# Mutational analysis of a minibinder against SscB

The target is the type III secretion system chaperone protein SscB from Variovorax.

Target sequence: MIDLIADPELSATVRSSLQRLHSISRRSPPETDSPPSPADASTLFARAEQLCTGEDYRCALPLAMELFMALPHEPSAAFLLATCLQRLEQPALAARLFQMCTAMEGDKPTPGALFRAGECLVAMGEKDEALTAFEAAVEIARSDARHSEIQAMAQDKANALRSLEVPILGEIK

Starting binder sequence: MTEEEKEYLYKWMSRRRKYFLKKSPSGSKDKFKLINFSSDPEIITQEEMVEEQLSIMIELEDYFLGSSEEEEE

All structures and binding outcomes described here are computed predictions rather than measurements.

## 1. F32→P

The starting binder is the first template, the best design so far. Its strand residue F32 rests against target A103. With F32→P, the binder is predicted to hold the target far less firmly. No reliable complex emerges, perhaps because proline both removes the aromatic contact and disrupts the strand's backbone hydrogen bonding.

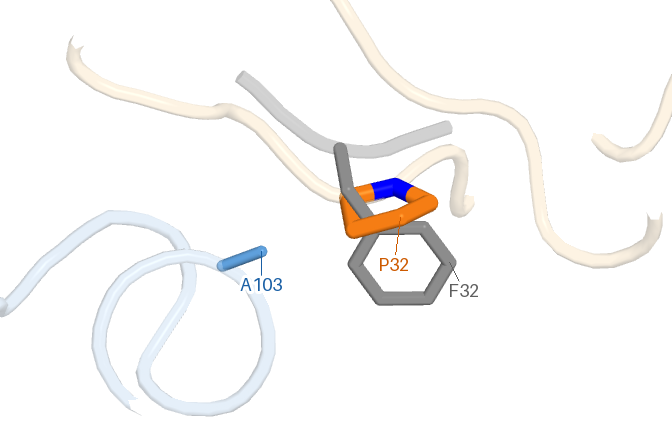
F32→P beside target A103, with the old side chain gray, the new one orange and target residues blue. In every panel, a dashed line is a polar contact in that particular model; only those that persist from model to model count as bonds in the text.

## 2. S24→Y

Binder S24, in a loop, only grazes target H73. S24→Y yields a binder predicted to grip about as firmly as the template. The tyrosine packs against H73, but binder Y19 loses target P72. This edge appears to accept bulk without rewarding it, and the template is unchanged.

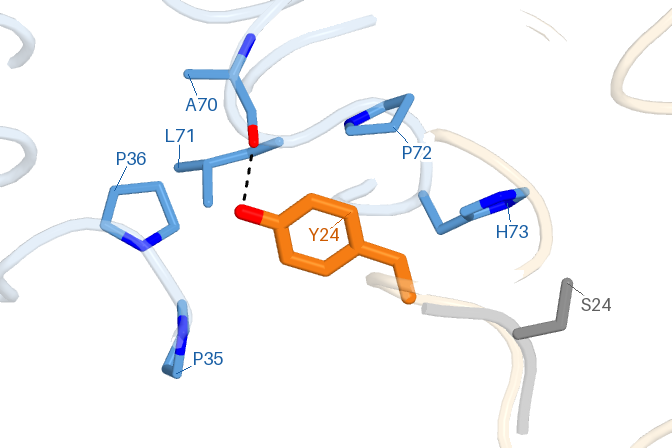
S24→Y with target P35, P36 and A70 to H73.

## 3. L60→A, F64→I, L65→I

In the binder's second helix, L60 touches target M65, L85 and L93, F64 touches L4, V14 and L61, and L65 brushes R15. The triple mutant is probably indistinguishable from the template in predicted binding. In a shifted pose, A60 retains target M65, I64 meets L61 and M65, and I65 has no stable partner. New contacts from binder Y63 to target L88 may offset the losses. The template stands.

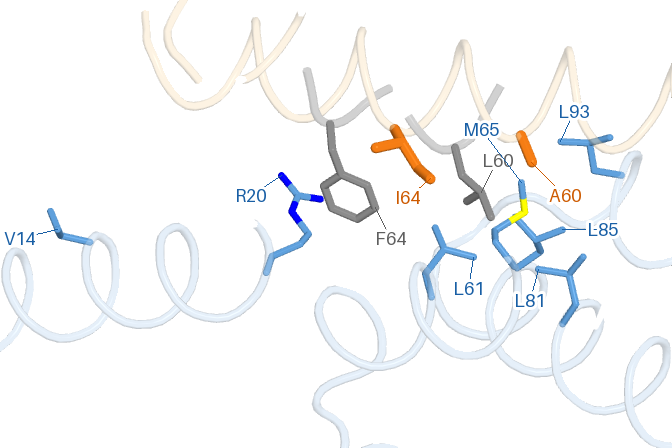
F64→I and L60→A with target V14, L61, M65, L85 and L93.

## 4. F37→N

Binder F37 sits in a loop, its ring among target Q99, L114, A117, L121, E129 and A133, and its backbone hydrogen-bonded to T132. Modelling suggests that F37→N severely hinders recognition of the target. No dependable pose is found, probably because a small polar amide suits this largely hydrophobic pocket poorly.

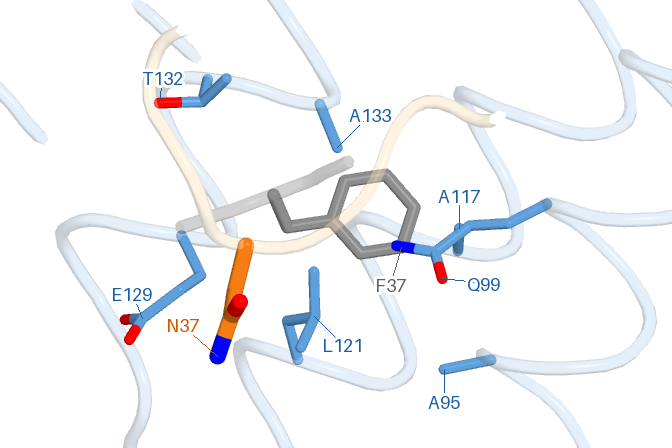
F37→N with target Q99, A117, L121, E129, T132 and A133.

## 5. F37→A

The same binder phenylalanine, lodged by target L114, A117 and L121, now becomes alanine. The binder is expected to bind far less readily, and again lacks a credible pose. Since alanine is nonpolar, asparagine's polarity cannot be the whole explanation: the pocket seems to need filling. F37 stays.

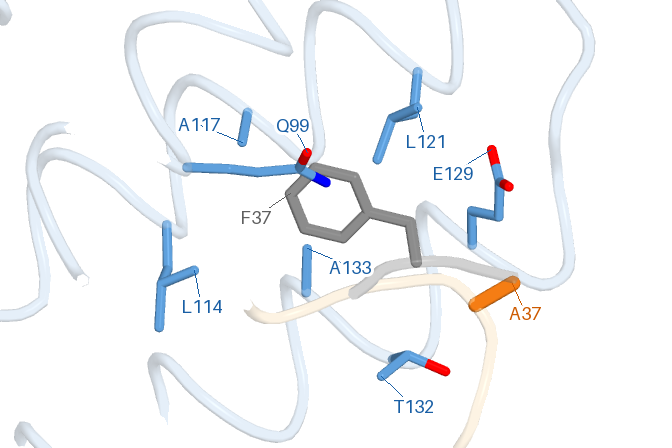
F37→A with target L114, A117, L121 and A133.

## 6. F20→H, F32→L, Q46→I, Y63→H

Binder F20, in the first helix, packs against target M69 and P72 and makes a backbone hydrogen bond to H73. Binder F32 touches target A103, while in the second helix Q46 hydrogen-bonds to H73 and Y63 grazes Q90. With these mutations, the modelled binder holds the target less firmly.

The pose moves. H20 touches target P72 and H73 but not M69, L32 and H63 make only glancing contact, and I46 has no partner. Lost hydrogen bonds, including that from binder N36 to target Q99, may contribute, but no single mutation can be blamed. None is kept.

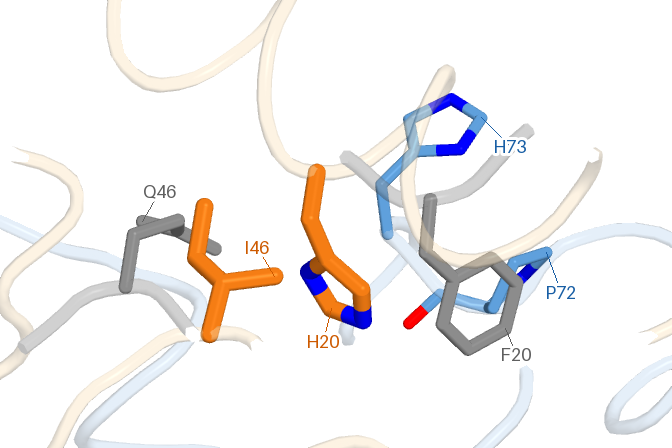
F20→H and Q46→I with target P72 and H73, the old binder laid onto the new pose.

## 7. E59→Y

Binder E59, in the second helix, touches target L93 and forms a salt bridge with R96. E59→Y yields a binder predicted to grip less firmly than the template. Tyrosine keeps the L93 contact but cannot pair with the arginine's charge. Binder E42 takes up a salt bridge with R96, yet contacts with target Q99, M100 and A103 are lost, suggesting that the substitute is imperfect. E59 stays.

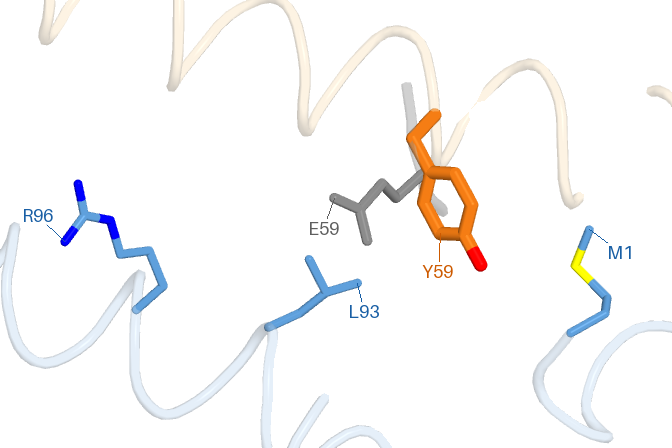
E59→Y with target L93 and R96.

## 8. Y8→S

Binder Y8, in the first helix, lies against target R26. Y8→S is probably no tighter or looser than the template in the prediction. Serine only skims target H22 and R26, so the ring apparently contributes little. The template is retained.

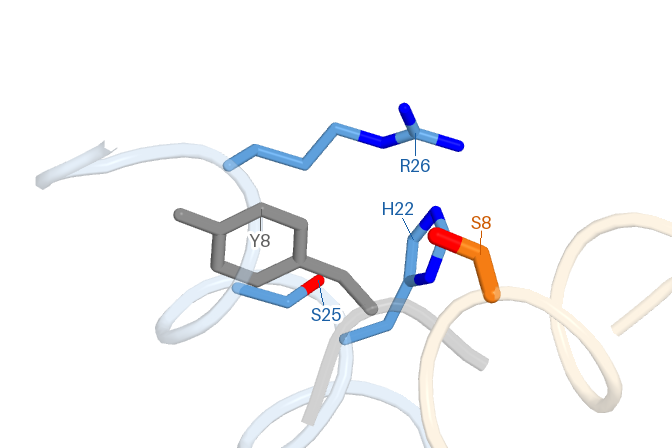
Y8→S with target H22, S25 and R26, the old binder laid onto the new pose.

## 9. L60→I

Binder L60 occupies the hydrophobic patch of target M65, L85 and L93. Modelling suggests that L60→I hinders recognition. Isoleucine reaches target L81 instead of L93, the pose shifts, and binder Y19 and F20 lose interactions with target P72 and H73. Alanine was tolerated here alongside other mutations, so isoleucine's branching near the backbone may matter more than the lost L93 contact. Leucine is kept.

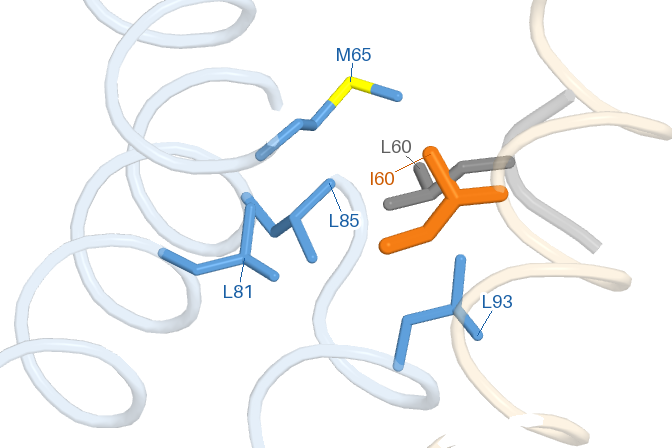
L60→I with target M65, L81, L85 and L93.

## 10. F20→I, K22→R, L34→E

Binder F20 contacts target M69, P72 and H73, nearby K22 brushes D33, and strand residue L34 packs against Q99. Once mutated, the binder is expected to bind far less readily, with no trustworthy pose. Losing the ring at position 20 or placing a charge on the strand could each be responsible. The template stands.

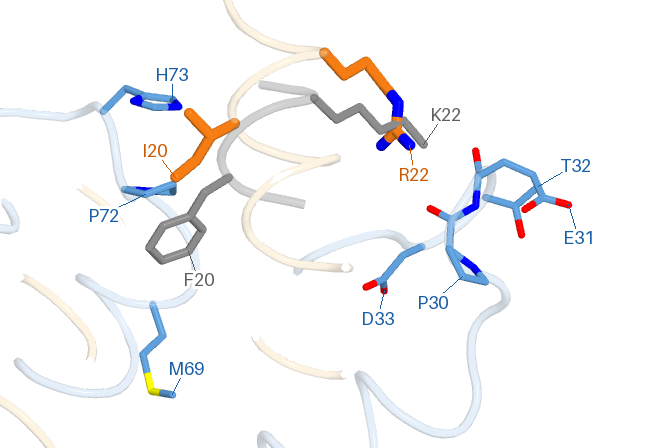
F20→I and K22→R with target D33, M69, P72 and H73, the variant laid onto the earlier pose.

## 11. Y19→H, F20→V, I35→L

Binder Y19 touches target P35 and P72 and hydrogen-bonds to the A70 backbone, next to F20 on M69 and P72. Binder loop residue I35 touches target L114 and bonds through its backbone to Q99. With all three replaced, the predicted hold is far weaker, and no reliable complex forms. Shrinking adjacent aromatics may strip packing from the target's prolines, though I35→L could also contribute. The mutations are discarded.

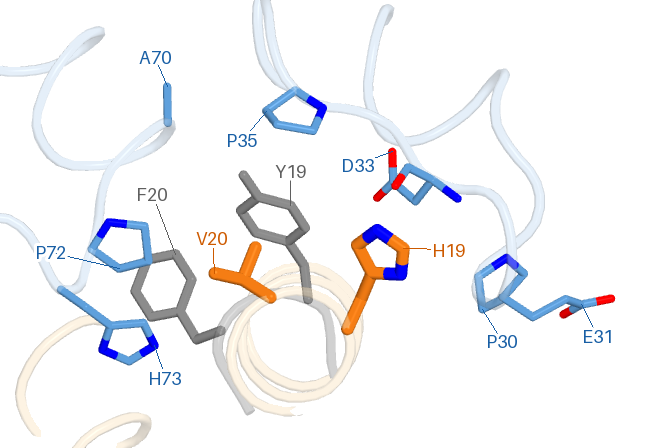
Y19→H and F20→V with target P35, A70, P72 and H73, the variant laid onto the earlier pose.

## 12. F64→L

Binder F64, late in the second helix, packs against target L4, V14 and L61. F64→L yields a binder predicted to grip more firmly, and this becomes the template. Leucine touches target V14 and M65, and its backbone hydrogen-bonds to S11. The pose shifts, giving binder E5 a salt bridge with target R15 at the cost of some contacts around P72, H73 and L85. A smaller hydrophobic side chain may let the helices settle better, although isoleucine brought no gain in design 3, where other mutations accompanied it.

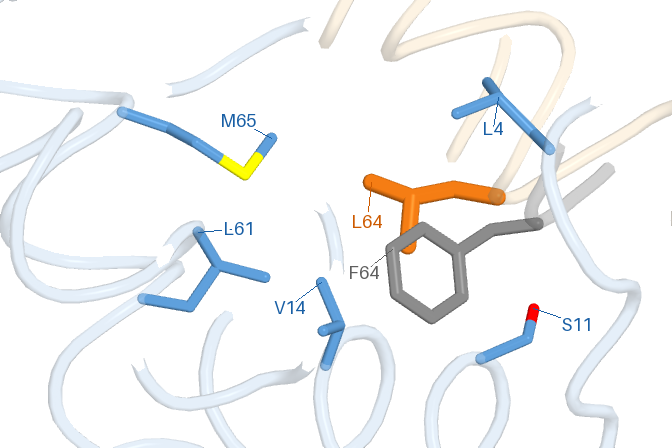
F64→L with target L4, S11, V14, L61 and M65.

## 13. W12→Y, R17→F, I35→Y, E52→K

In the binder's first helix, W12 touches target L18, M65, E66 and M69, while R17 has no stable partner. Binder I35 contacts target Q99 and L114, and E52, in the second helix, touches M100 and forms a salt bridge with R96. The combination is probably tighter than the template, by prediction, and replaces it.

The pose shifts again. Y12 lies against target L21, I24 and S25, F17 against P72 and H73, and Y35 extends to T102 and I140 while keeping its earlier contacts. K52 retains target M100 without the salt bridge. Broader aromatic packing plausibly outweighs that loss, but the contributions cannot be separated.

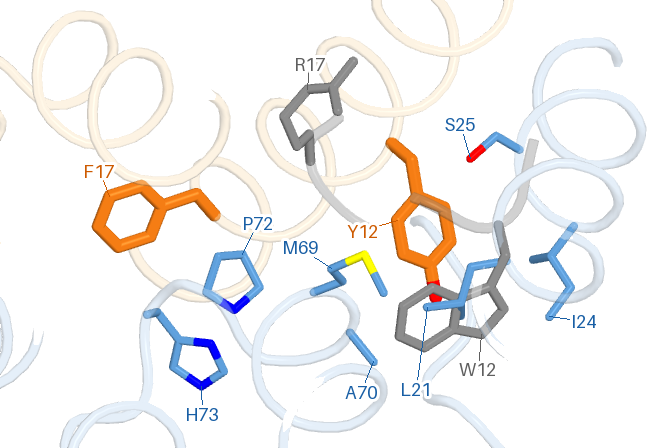
W12→Y and R17→F with target L21, I24, S25, P72 and H73, the old binder laid onto the new pose.

## 14. F20→Y, I56→H, E59→M, Y63→F

Binder F20 now touches target L71 and H73. In the second helix, I56 packs against target R96, L97 and M100, E59 meets L93 and pairs with R96, and Y63 touches target M1. Modelling suggests that these mutations greatly hinder recognition, leaving no credible pose. Removing the acid beside R96 echoes design 7, and histidine may suit the greasy L97 and M100 poorly, but neither cause is isolated. The template stands.

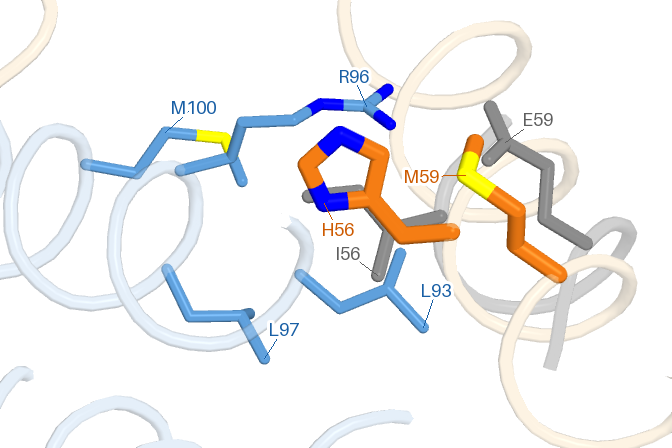
I56→H and E59→M with target L93, R96, L97 and M100, the variant laid onto the earlier pose.

## 15. R16→I, Y63→L, L65→T, S67→D

Binder R16, in the first helix, packs against target P36, A70 and P72 and hydrogen-bonds to the A70 backbone. Binder Y63, L65 and S67 touch target M1, R15 and, faintly, I5, respectively. The mutated binder is expected to bind about as before. I16 packs against target P35 and P72, L63 meets Q90, and T65 and D67 contribute little contact. A new salt bridge from binder E61 to target R15 may offset the lost hydrogen bond. Nothing is carried forward.

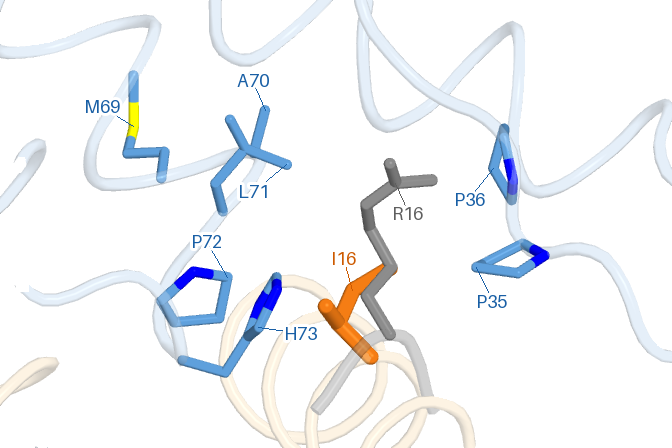
R16→I with target P35, P36, A70 and P72.

## 16. Y8→N, Y63→V, E72→S

Binder Y8 rests on target R26, Y63 touches target M1, and the tail residue E72 has no stable partner. With these mutations, the binder is predicted to hold the target more firmly, and it becomes the template.

N8 hydrogen-bonds to the backbone of target S25 and R27 and touches P29, which binder K11 also reaches. V63 only grazes target Q90 and L93, and S72 remains free. Asparagine's amide suits exposed backbone where a target helix ends, and may do what serine could not in design 8, though it is not tested alone.

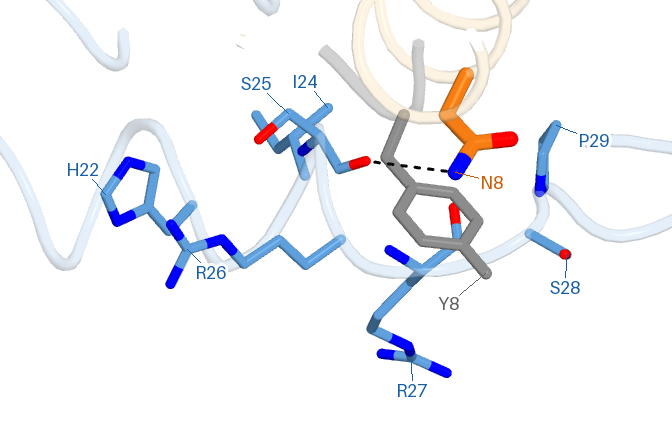
Y8→N with target S25, R26, R27 and P29.

## 17. E5→Q, M13→L, R16→M, K33→I

In the binder's first helix, E5 touches target S25 and forms a salt bridge with R26, M13 packs against F68, M69 and P72, and R16 contacts P35, P36, A70 and P72. Binder strand residue K33 brushes target A103. The mutations yield a binder predicted to grip far less firmly than the template.

Q5 keeps only target S25, L13 only P72, and M16 loses the A70 hydrogen bond, while I33 remains peripheral. Binder N8 also loses its bond to target R27. Because design 15 tolerated replacing R16, the lost salt bridge and thinner packing on target M69 are likelier causes. The template stands.

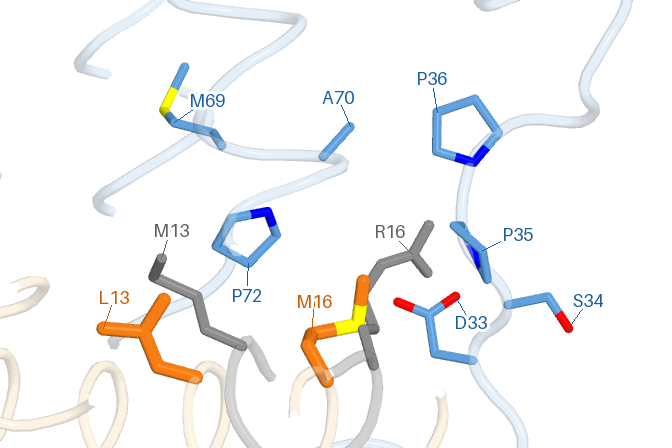
R16→M and M13→L with target P35, P36, M69, A70 and P72.

## The resulting binder

Design 16 is the best overall, with a confidently modelled interface and far stronger predicted binding than the start. It carries Y8→N, W12→Y, R17→F, I35→Y, E52→K, Y63→V, F64→L and E72→S.

Final binder sequence: MTEEEKENLYKYMSRRFKYFLKKSPSGSKDKFKLYNFSSDPEIITQEEMVEKQLSIMIELEDVLLGSSEEESE

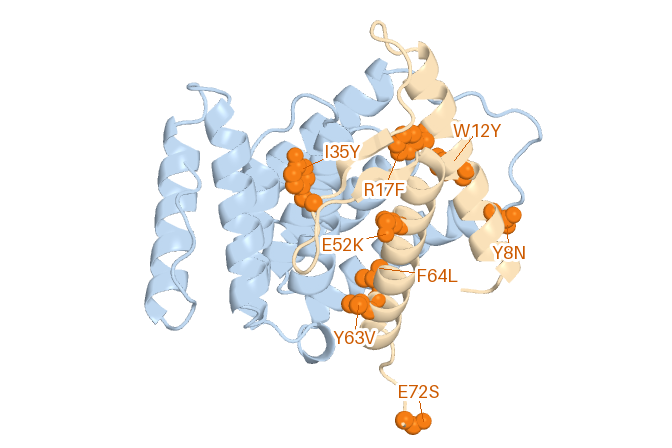
The final complex, with the target pale blue, the binder pale orange and the mutated side chains as orange spheres.

## What the predictions favor

The clearest preference is for a large hydrophobic side chain at binder position 37, filling the pocket by target A117, L121 and A133. Beside it, the predictions favor an intact strand through binder F32 and L34, leading to Y35 and N36, which hydrogen-bond to target Q99.

The binder's second helix presents hydrophobic M49, I56, M57, L60 and L64 to a surface running from target M100 through M65 to V14. Leucine is favored over isoleucine at 60 and over phenylalanine at 64. An acid at binder position 59 suits target R96, whereas the one at 52 appears dispensable.

On the binder's first helix, the evidence comes mostly from combined mutations. It favors an acid at 5 for target R26, an amide at 8 for the adjoining backbone, and Y12, M13, F17 and F20 for packing around target M69, P72 and H73. Every design that replaces binder F20 fares worse, though none does so alone.

The changes to avoid are small residues at binder position 37, proline at 32, isoleucine at 60 and loss of the charge at 59.